Interviewer: What surface of the target does the binder cover?

Designer: A mostly helical face of a Fido domain-containing protein from Meiothermus hypogaeus, along with nearby strands and loops. Hydrophobic patches lie among charged and polar side chains, and a 73-residue minibinder meets them mainly through its third and fourth helices and the loop between. All the structures and binding outcomes here are computed, not measured.

Interviewer: The target sequence is: MALPSASFFYRYKGHRYPTGKLVEVLHRNALVRYGGLEGVRDKSALESALYAPISTAGGEDAYPTFFSKVAALGFRLVRNHAFHDANKRTAWLVVETTLHANNYYISRPAIEIEDIMVMMAAGYLSIEGFRVFLLIACNQDYTDKHL

The starting binder is: SKKEKLRKHAKQLKDNGLLTEEQFEELVKKVEKMLDNGDDSADIVFLFVKLAPGVIDSVKDRHIMFKVIDVLA

Structure prediction before any mutation:
């Protein structure tokens, strides 16, 4: 069970990450444009996705860099089907908002972003593949292992 | 101030063609009232998207929504 947060973001190891409050407001926003059934379909799936940035394995962060944490967050939001509708659109809004909150800016066209999200939802793009896409899309050196 | 910052972002939506002058004035009036009432920040963010739904269509325009979220964060 996750407690509601009044804030849109929390801080962890020098970066800001989305709370459940932010993710749910972005889901409402996604539905404004394209319709669909409101609400969380699977609360456990949503909580699992929200936990990605701080999750650990063997006492170490499961996703050690900022971009790996954001990629894991987006991947889980898409793959876990936490909402009844608009899961892909919501996942991208969450990812993009989180990148912006940490001063990283996407410079890729909407159709390319949509194709990436569809590929990830269908199982054709891994977390690491998504991380590399995000680095490229934010004009970062995708070979930098500290990102 | 929050009111000043949110008015600027609403003006940017208008300048980008996502709001008419009338819609801009309506948005600003409602947002200022909601701030005065202490309404939930999530509902204020939603109002921006409700009145300017095209804001979520492009990376350029979504940047404005992200700035609104940051002001209210």
């Amino acid at each position: 069970m996750a407690l509601p947060s009044a804030s849109f973001f929390y801080r962890y190891k020098g970066h800001r990450y989305p709370t459940g409050k932010l993710v749910e407001v972005l889901h409402r926003n996604a539905l404004v444009r394209y319709g669909g059934l409101e609400g969380v379909r699977d609360k456990s799936a949503l909580e699992s996705a929200l936990y990605a940035p701080i999750s650990t394995a063997g006492g170490e962060d499961a996703y050690p860099t900022f971009f790996s944490k954001v990629a894991a967050l987006g991947f889980r939001l898409v793959r876990n089907h936490a909402f009844h509708d608009a899961n892909k659109r919501t996942a991208w809004l969450v990812v993009e908002t989180t990148l912006h909150a940490n001063n990283y800016y996407i410079s890729r066209p909407a159709i390319e972003i949509e194709d990436i999200m569809v590929m990830m939802a269908a199982g054709y793009l891994s977390i690491e593949g998504f991380r590399v896409f995000l680095l490229i899309a934010c004009n970062q050196d995708y070979t930098d292992k500290h990102l | 101030s929050k009111k000043e910052k949110l008015r600027k972002h609403a003006k940017q939506l208008k300048d980008n063609g996502l709001l008419t002058e009338e819609q801009f004035e309506e948005l600003v009036k409602k947002v200022e009232k909601m701030l005065d009432n202490g309404d939930d920040s999530a509902d204020i963010v939603f109002l921006f998207v409700k009145l300017a739904p095209g804001v979520i269509d492009s990376v350029k325009d979504r940047h404005i929504m992200f700035k609104v979220i940051d002001v209210l964060a």

The first swap is leucine in place of the binder's Asp70, which forms a salt bridge from the fourth helix to target Arg16. Does it compromise recognition?

Designer: No, predicted recognition is about the same, and the parent sequence, our best so far, stays. The variant's contacts are uncertain, but the salt bridge seems dispensable.

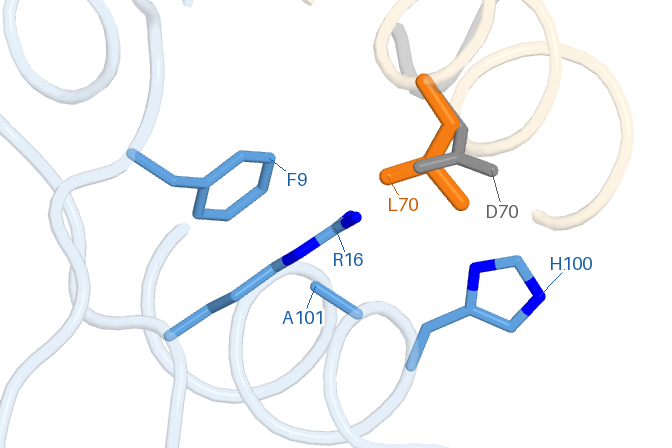
Leucine in place of Asp70 near target Phe9 and Arg16, with the old side chain gray, the new one orange and target residues blue. These views use one predicted model apiece and draw its polar contacts as dashes; the discussion ignores those that don't recur across predictions.

Interviewer: Binder Val55, in the connecting loop, has no lasting target contact. Is aspartate in its place likely to make the binder stickier?

Designer: No, it is predicted to be less sticky. No reliable binding geometry emerges, and the contacts don't explain the loss.

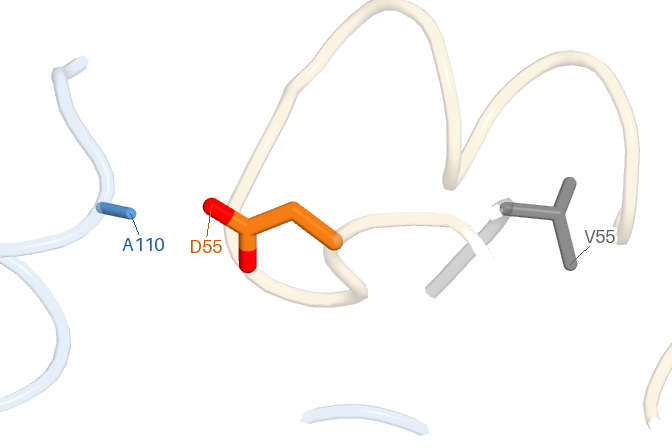
Aspartate in place of Val55, overlaid on the parent's pose near target Ala110.

Interviewer: Next come lysine in place of Phe66 and asparagine in place of Asp70, the partner of target Arg16. Phe66, on the binder's fourth helix, rests against target Glu96, Thr97 and His100. Tighter or looser?

Designer: Looser, by prediction, with no dependable placement. Losing the ring's broad packing surface may matter, though this step doesn't separate the swaps.

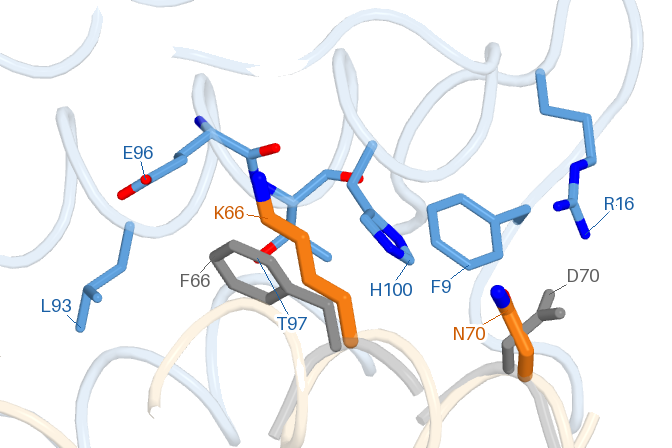
Lysine in place of Phe66 and asparagine in place of Asp70, overlaid on the parent's pose near target Arg16, Glu96 and His100.

Interviewer: Take tyrosine in place of that same Phe66, plus leucine in place of Val49, a third-helix residue touching target Asn29 and Val32. Which way, if any, does binding move?

Designer: Downward in the model, with the new contacts unresolved. Both swaps add bulk, so either might crowd the interface.

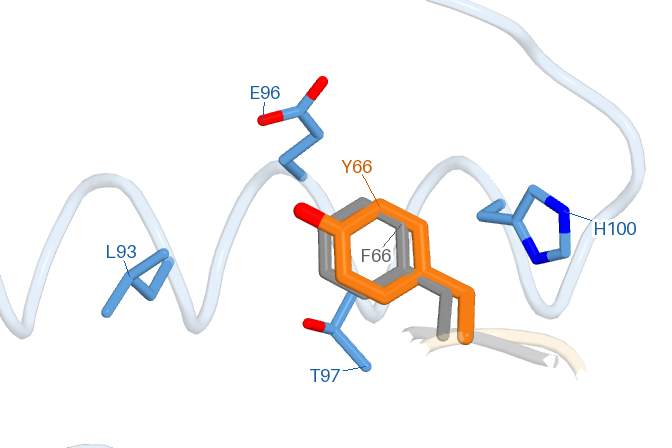
Tyrosine in place of Phe66, beside target Leu93, Glu96, Thr97 and His100.

Interviewer: Is isoleucine alone in place of Phe66, against target Glu96, Thr97 and His100, an improvement?

Designer: No, it's a predicted setback. The pose is uncertain, but since isoleucine is also hydrophobic, the ring's size or flat shape probably counts.

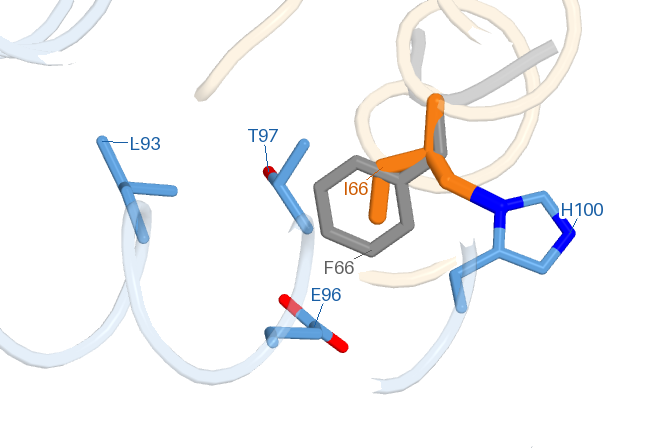
Isoleucine in place of Phe66, beside target Leu93, Glu96, Thr97 and His100.

Interviewer: Now glutamine in place of Pro53, which grazes target Val32 and Arg33 from the loop, and histidine in place of Lys67, which brushes target His100 from the fourth helix. Does recognition suffer?

Designer: Yes, predicted recognition suffers, and no clear pose emerges. Proline restricts the backbone and may brace the loop, but either swap could be responsible.

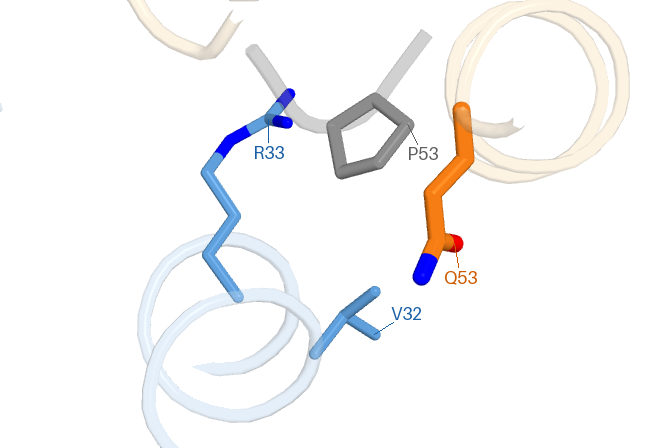
Glutamine in place of Pro53, near target Val32 and Arg33.

Interviewer: What about glutamine in place of Ser41, which meets target Phe8 from the third helix, with glutamate in place of Asp70, opposite target Arg16? Likely stickier?

Designer: No, predicted binding is about unchanged, so neither is kept. Glutamate preserves the negative charge, though the contacts can't be assigned.

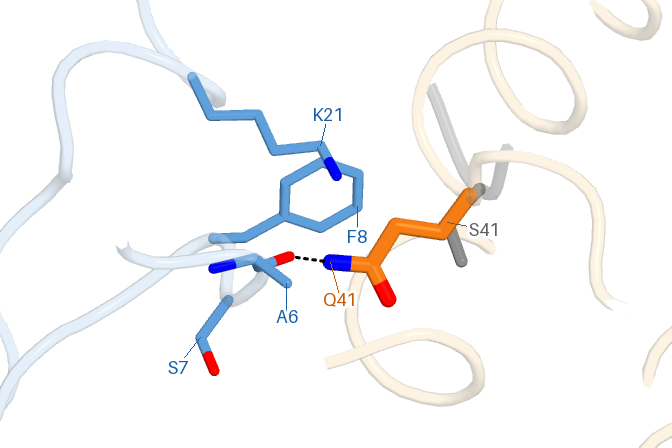
Glutamine in place of Ser41, near target Phe8 and Lys21.

Interviewer: The binder's Ile69, on the fourth helix, nestles against target Phe8, Phe9 and Leu22. Tighter or looser with leucine in its place and glycine in place of the salt-bridging Asp70?

Designer: Looser, as computed, without a trustworthy pose. Leucine might fit that hydrophobic patch less well, or flexible glycine might weaken the helix.

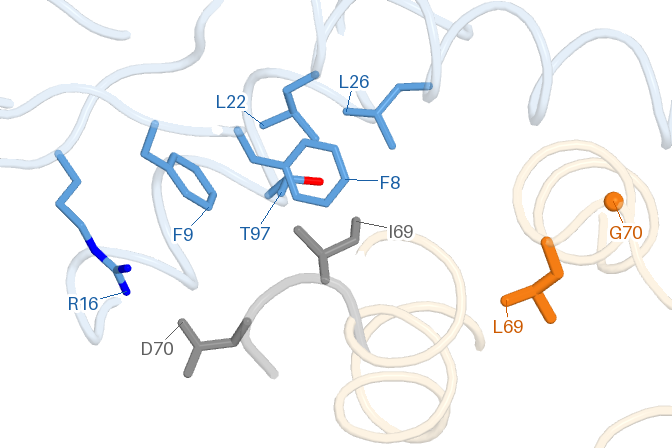
Leucine in place of Ile69 and glycine in place of Asp70, overlaid on the parent's pose near target Phe8, Phe9, Arg16 and Leu22.

Interviewer: On the binder's third helix, Phe46 lies against target Arg28 and Val32, and Val49 against target Asn29 and Val32. Where does binding go with tyrosine in place of Phe46 and alanine in place of Val49?

Designer: Upward, by prediction, and this becomes the parent sequence. Tyrosine keeps both partners, while alanine touches only target Asn29. A smaller side chain may let the helix settle, or the hydroxyl may suit the polar surroundings; neither swap can be credited alone.

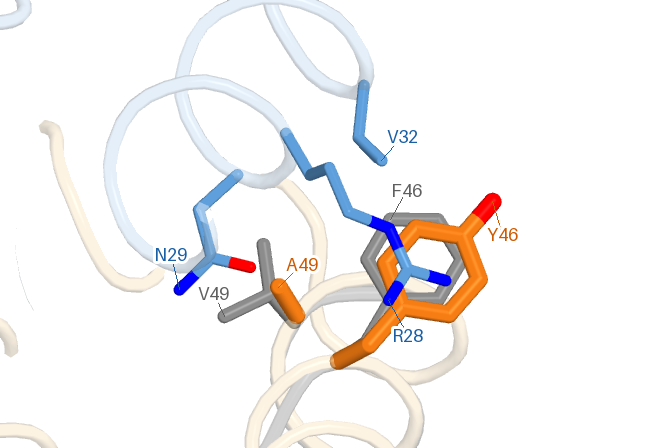
Tyrosine in place of Phe46 and alanine in place of Val49, beside target Arg28, Asn29 and Val32.

Interviewer: In this parent, binder Val55 still lacks a steady partner. Is aspartate in its place an improvement here?

Designer: No, it's a large predicted setback, with no settled pose. Perhaps the charge disturbs the loop's own packing, but the contacts don't show that.

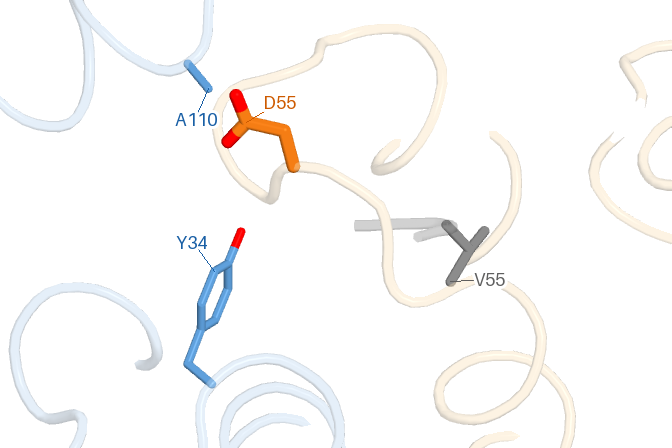
Aspartate in place of Val55, overlaid on the parent's pose near target Tyr34 and Ala110.

Interviewer: Binder Val59, early in the fourth helix, only skims target Ile106 and Arg108. Does asparagine in its place compromise recognition?

Designer: Yes, severely in the prediction, and the placement is unreliable. Such light contact hardly explains it; asparagine may support the helix poorly or be costly to bury.

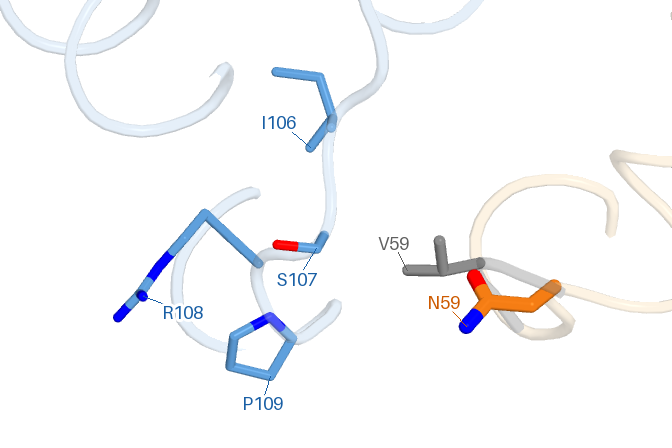
Asparagine in place of Val59, near target Ile106, Ser107 and Arg108.

Interviewer: In the binder's loop, Ile56 leans on target Arg33, Tyr34 and Leu93. Is tyrosine in its place likely to be stickier?

Designer: Yes, it is predicted to be much stickier, and it joins the parent sequence. Tyrosine sits against target Asn29 and Leu93 and hydrogen-bonds to that asparagine. Binder Arg62 also gains a hydrogen bond to the backbone of target Arg108. A ring with a polar tip plausibly suits this partly greasy, partly polar site.

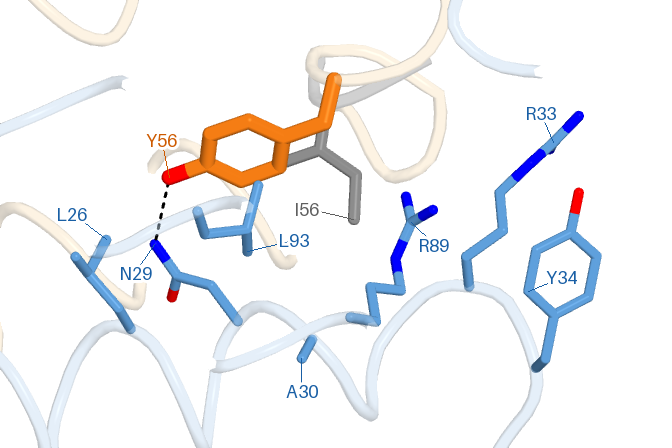
Tyrosine in place of Ile56, among target Asn29, Arg33, Tyr34 and Leu93.

Interviewer: From there, take aspartate in place of Val55, still without a steady contact, and leucine in place of Asp70, still paired with target Arg16. Tighter or looser?

Designer: Far looser in the model, with contacts undetermined. The earlier single swaps point to the aspartate as the likelier cause.

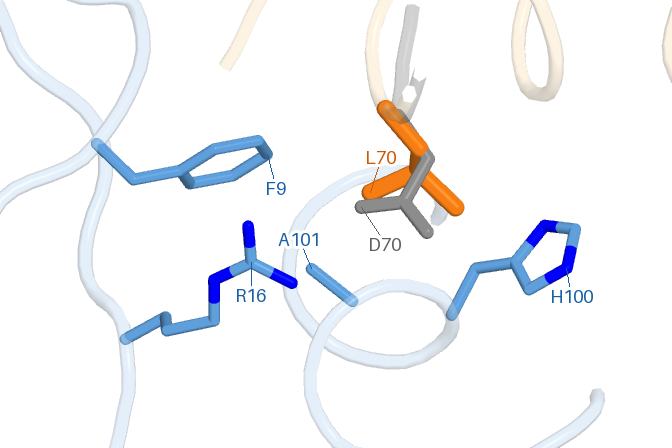
Leucine in place of Asp70, near target Phe9, Arg16 and His100.

Interviewer: Suppose aspartate in place of Val55 comes with isoleucine in place of Phe66, whose ring still covers target Glu96, Thr97 and His100. Which direction?

Designer: Sharply downward, as predicted binding goes, with no credible pose. Each swap is unfavorable alone in earlier steps, so both may contribute.

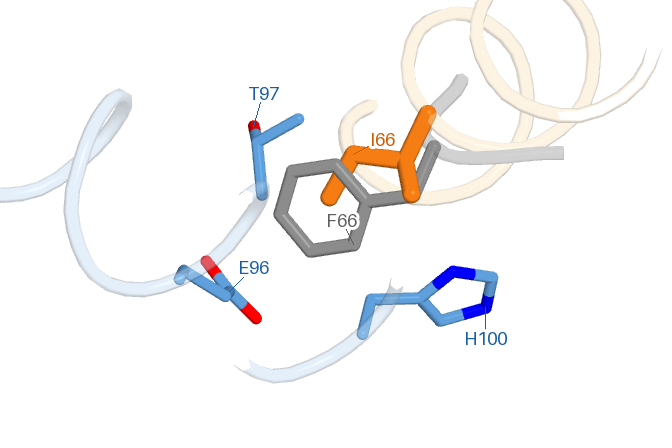
Isoleucine in place of Phe66, near target Glu96, Thr97 and His100.

Interviewer: Consider glutamine in place of Pro53 and valine in place of Gly54. Both loop residues lightly touch target Arg33, and the proline also grazes target Val32. An improvement?

Designer: No, a large computed loss, with the geometry unclear. Proline stiffens a turn and glycine permits unusual backbone angles, so the pair may shape the loop carrying binder Tyr56.

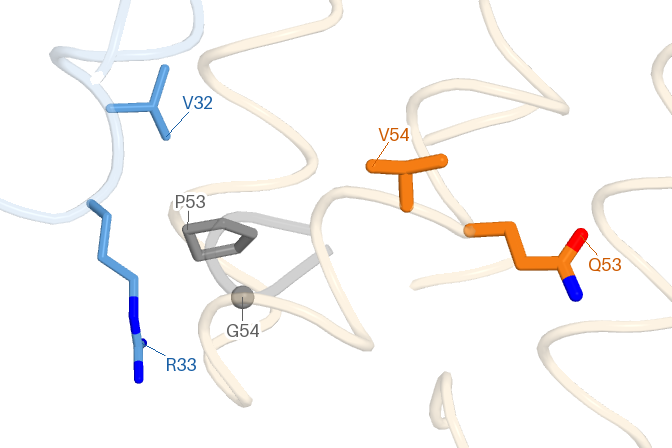
Glutamine in place of Pro53 and valine in place of Gly54, overlaid on the parent's pose near target Val32 and Arg33.

Interviewer: Does isoleucine alone in place of Phe66, over target Glu96, Thr97 and His100, compromise this parent's recognition?

Designer: Yes, predicted recognition falls greatly. Isoleucine retains target Thr97 and His100 but loses Glu96. Binder Val59 also leaves target Ser107, and binder Arg62 and His63 lose their hydrogen bonds to the target backbone at Arg108 and Ile106, respectively. The ring may position this whole stretch of helix.

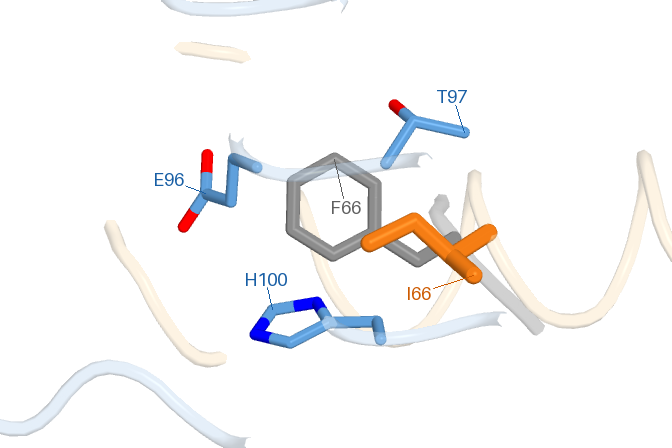
Isoleucine in place of Phe66, beside target Glu96, Thr97 and His100.

Interviewer: Which design comes out best overall?

Designer: The one with tyrosine in place of Phe46, alanine in place of Val49 and tyrosine in place of Ile56. It is predicted to bind far better than the start, with a confidently modelled interface. Its sequence is: SKKEKLRKHAKQLKDNGLLTEEQFEELVKKVEKMLDNGDDSADIVYLFAKLAPGVYDSVKDRHIMFKVIDVLA

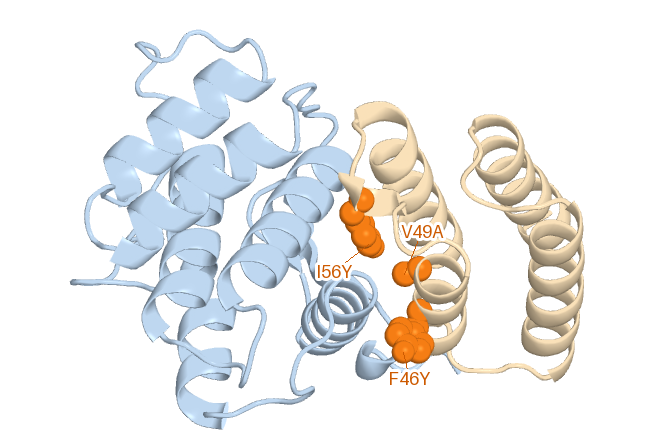
The final complex, with the target pale blue, the binder pale orange and side chains that differ from the start as orange spheres.

Interviewer: What does this target want from a binder?

Designer: The predictions favor aromatic anchors: binder Tyr56 to meet target Asn29 and Leu93, and binder Phe66 across target Glu96, Thr97 and His100. On the third helix they favor Tyr46 together with the small Ala49.

The modelled interface also places hydrophobic binder Ala42, Val45, Ile69 and Ala73 around target Phe8, while binder Arg62 and His63 hydrogen-bond to the target backbone. Binder Asp40, Asp43 and Asp57 pair with positively charged target residues, and Arg62 with target Glu96. No single swap tests these residues, and a salt bridge need not be essential, as the apparently replaceable binder Asp70 suggests.

In the binder, the predictions argue against aspartate at 55, asparagine at 59, isoleucine at 66 and replacing Pro53 and Gly54 together. They favor preserving the residues around the connecting loop even where those scarcely touch the target.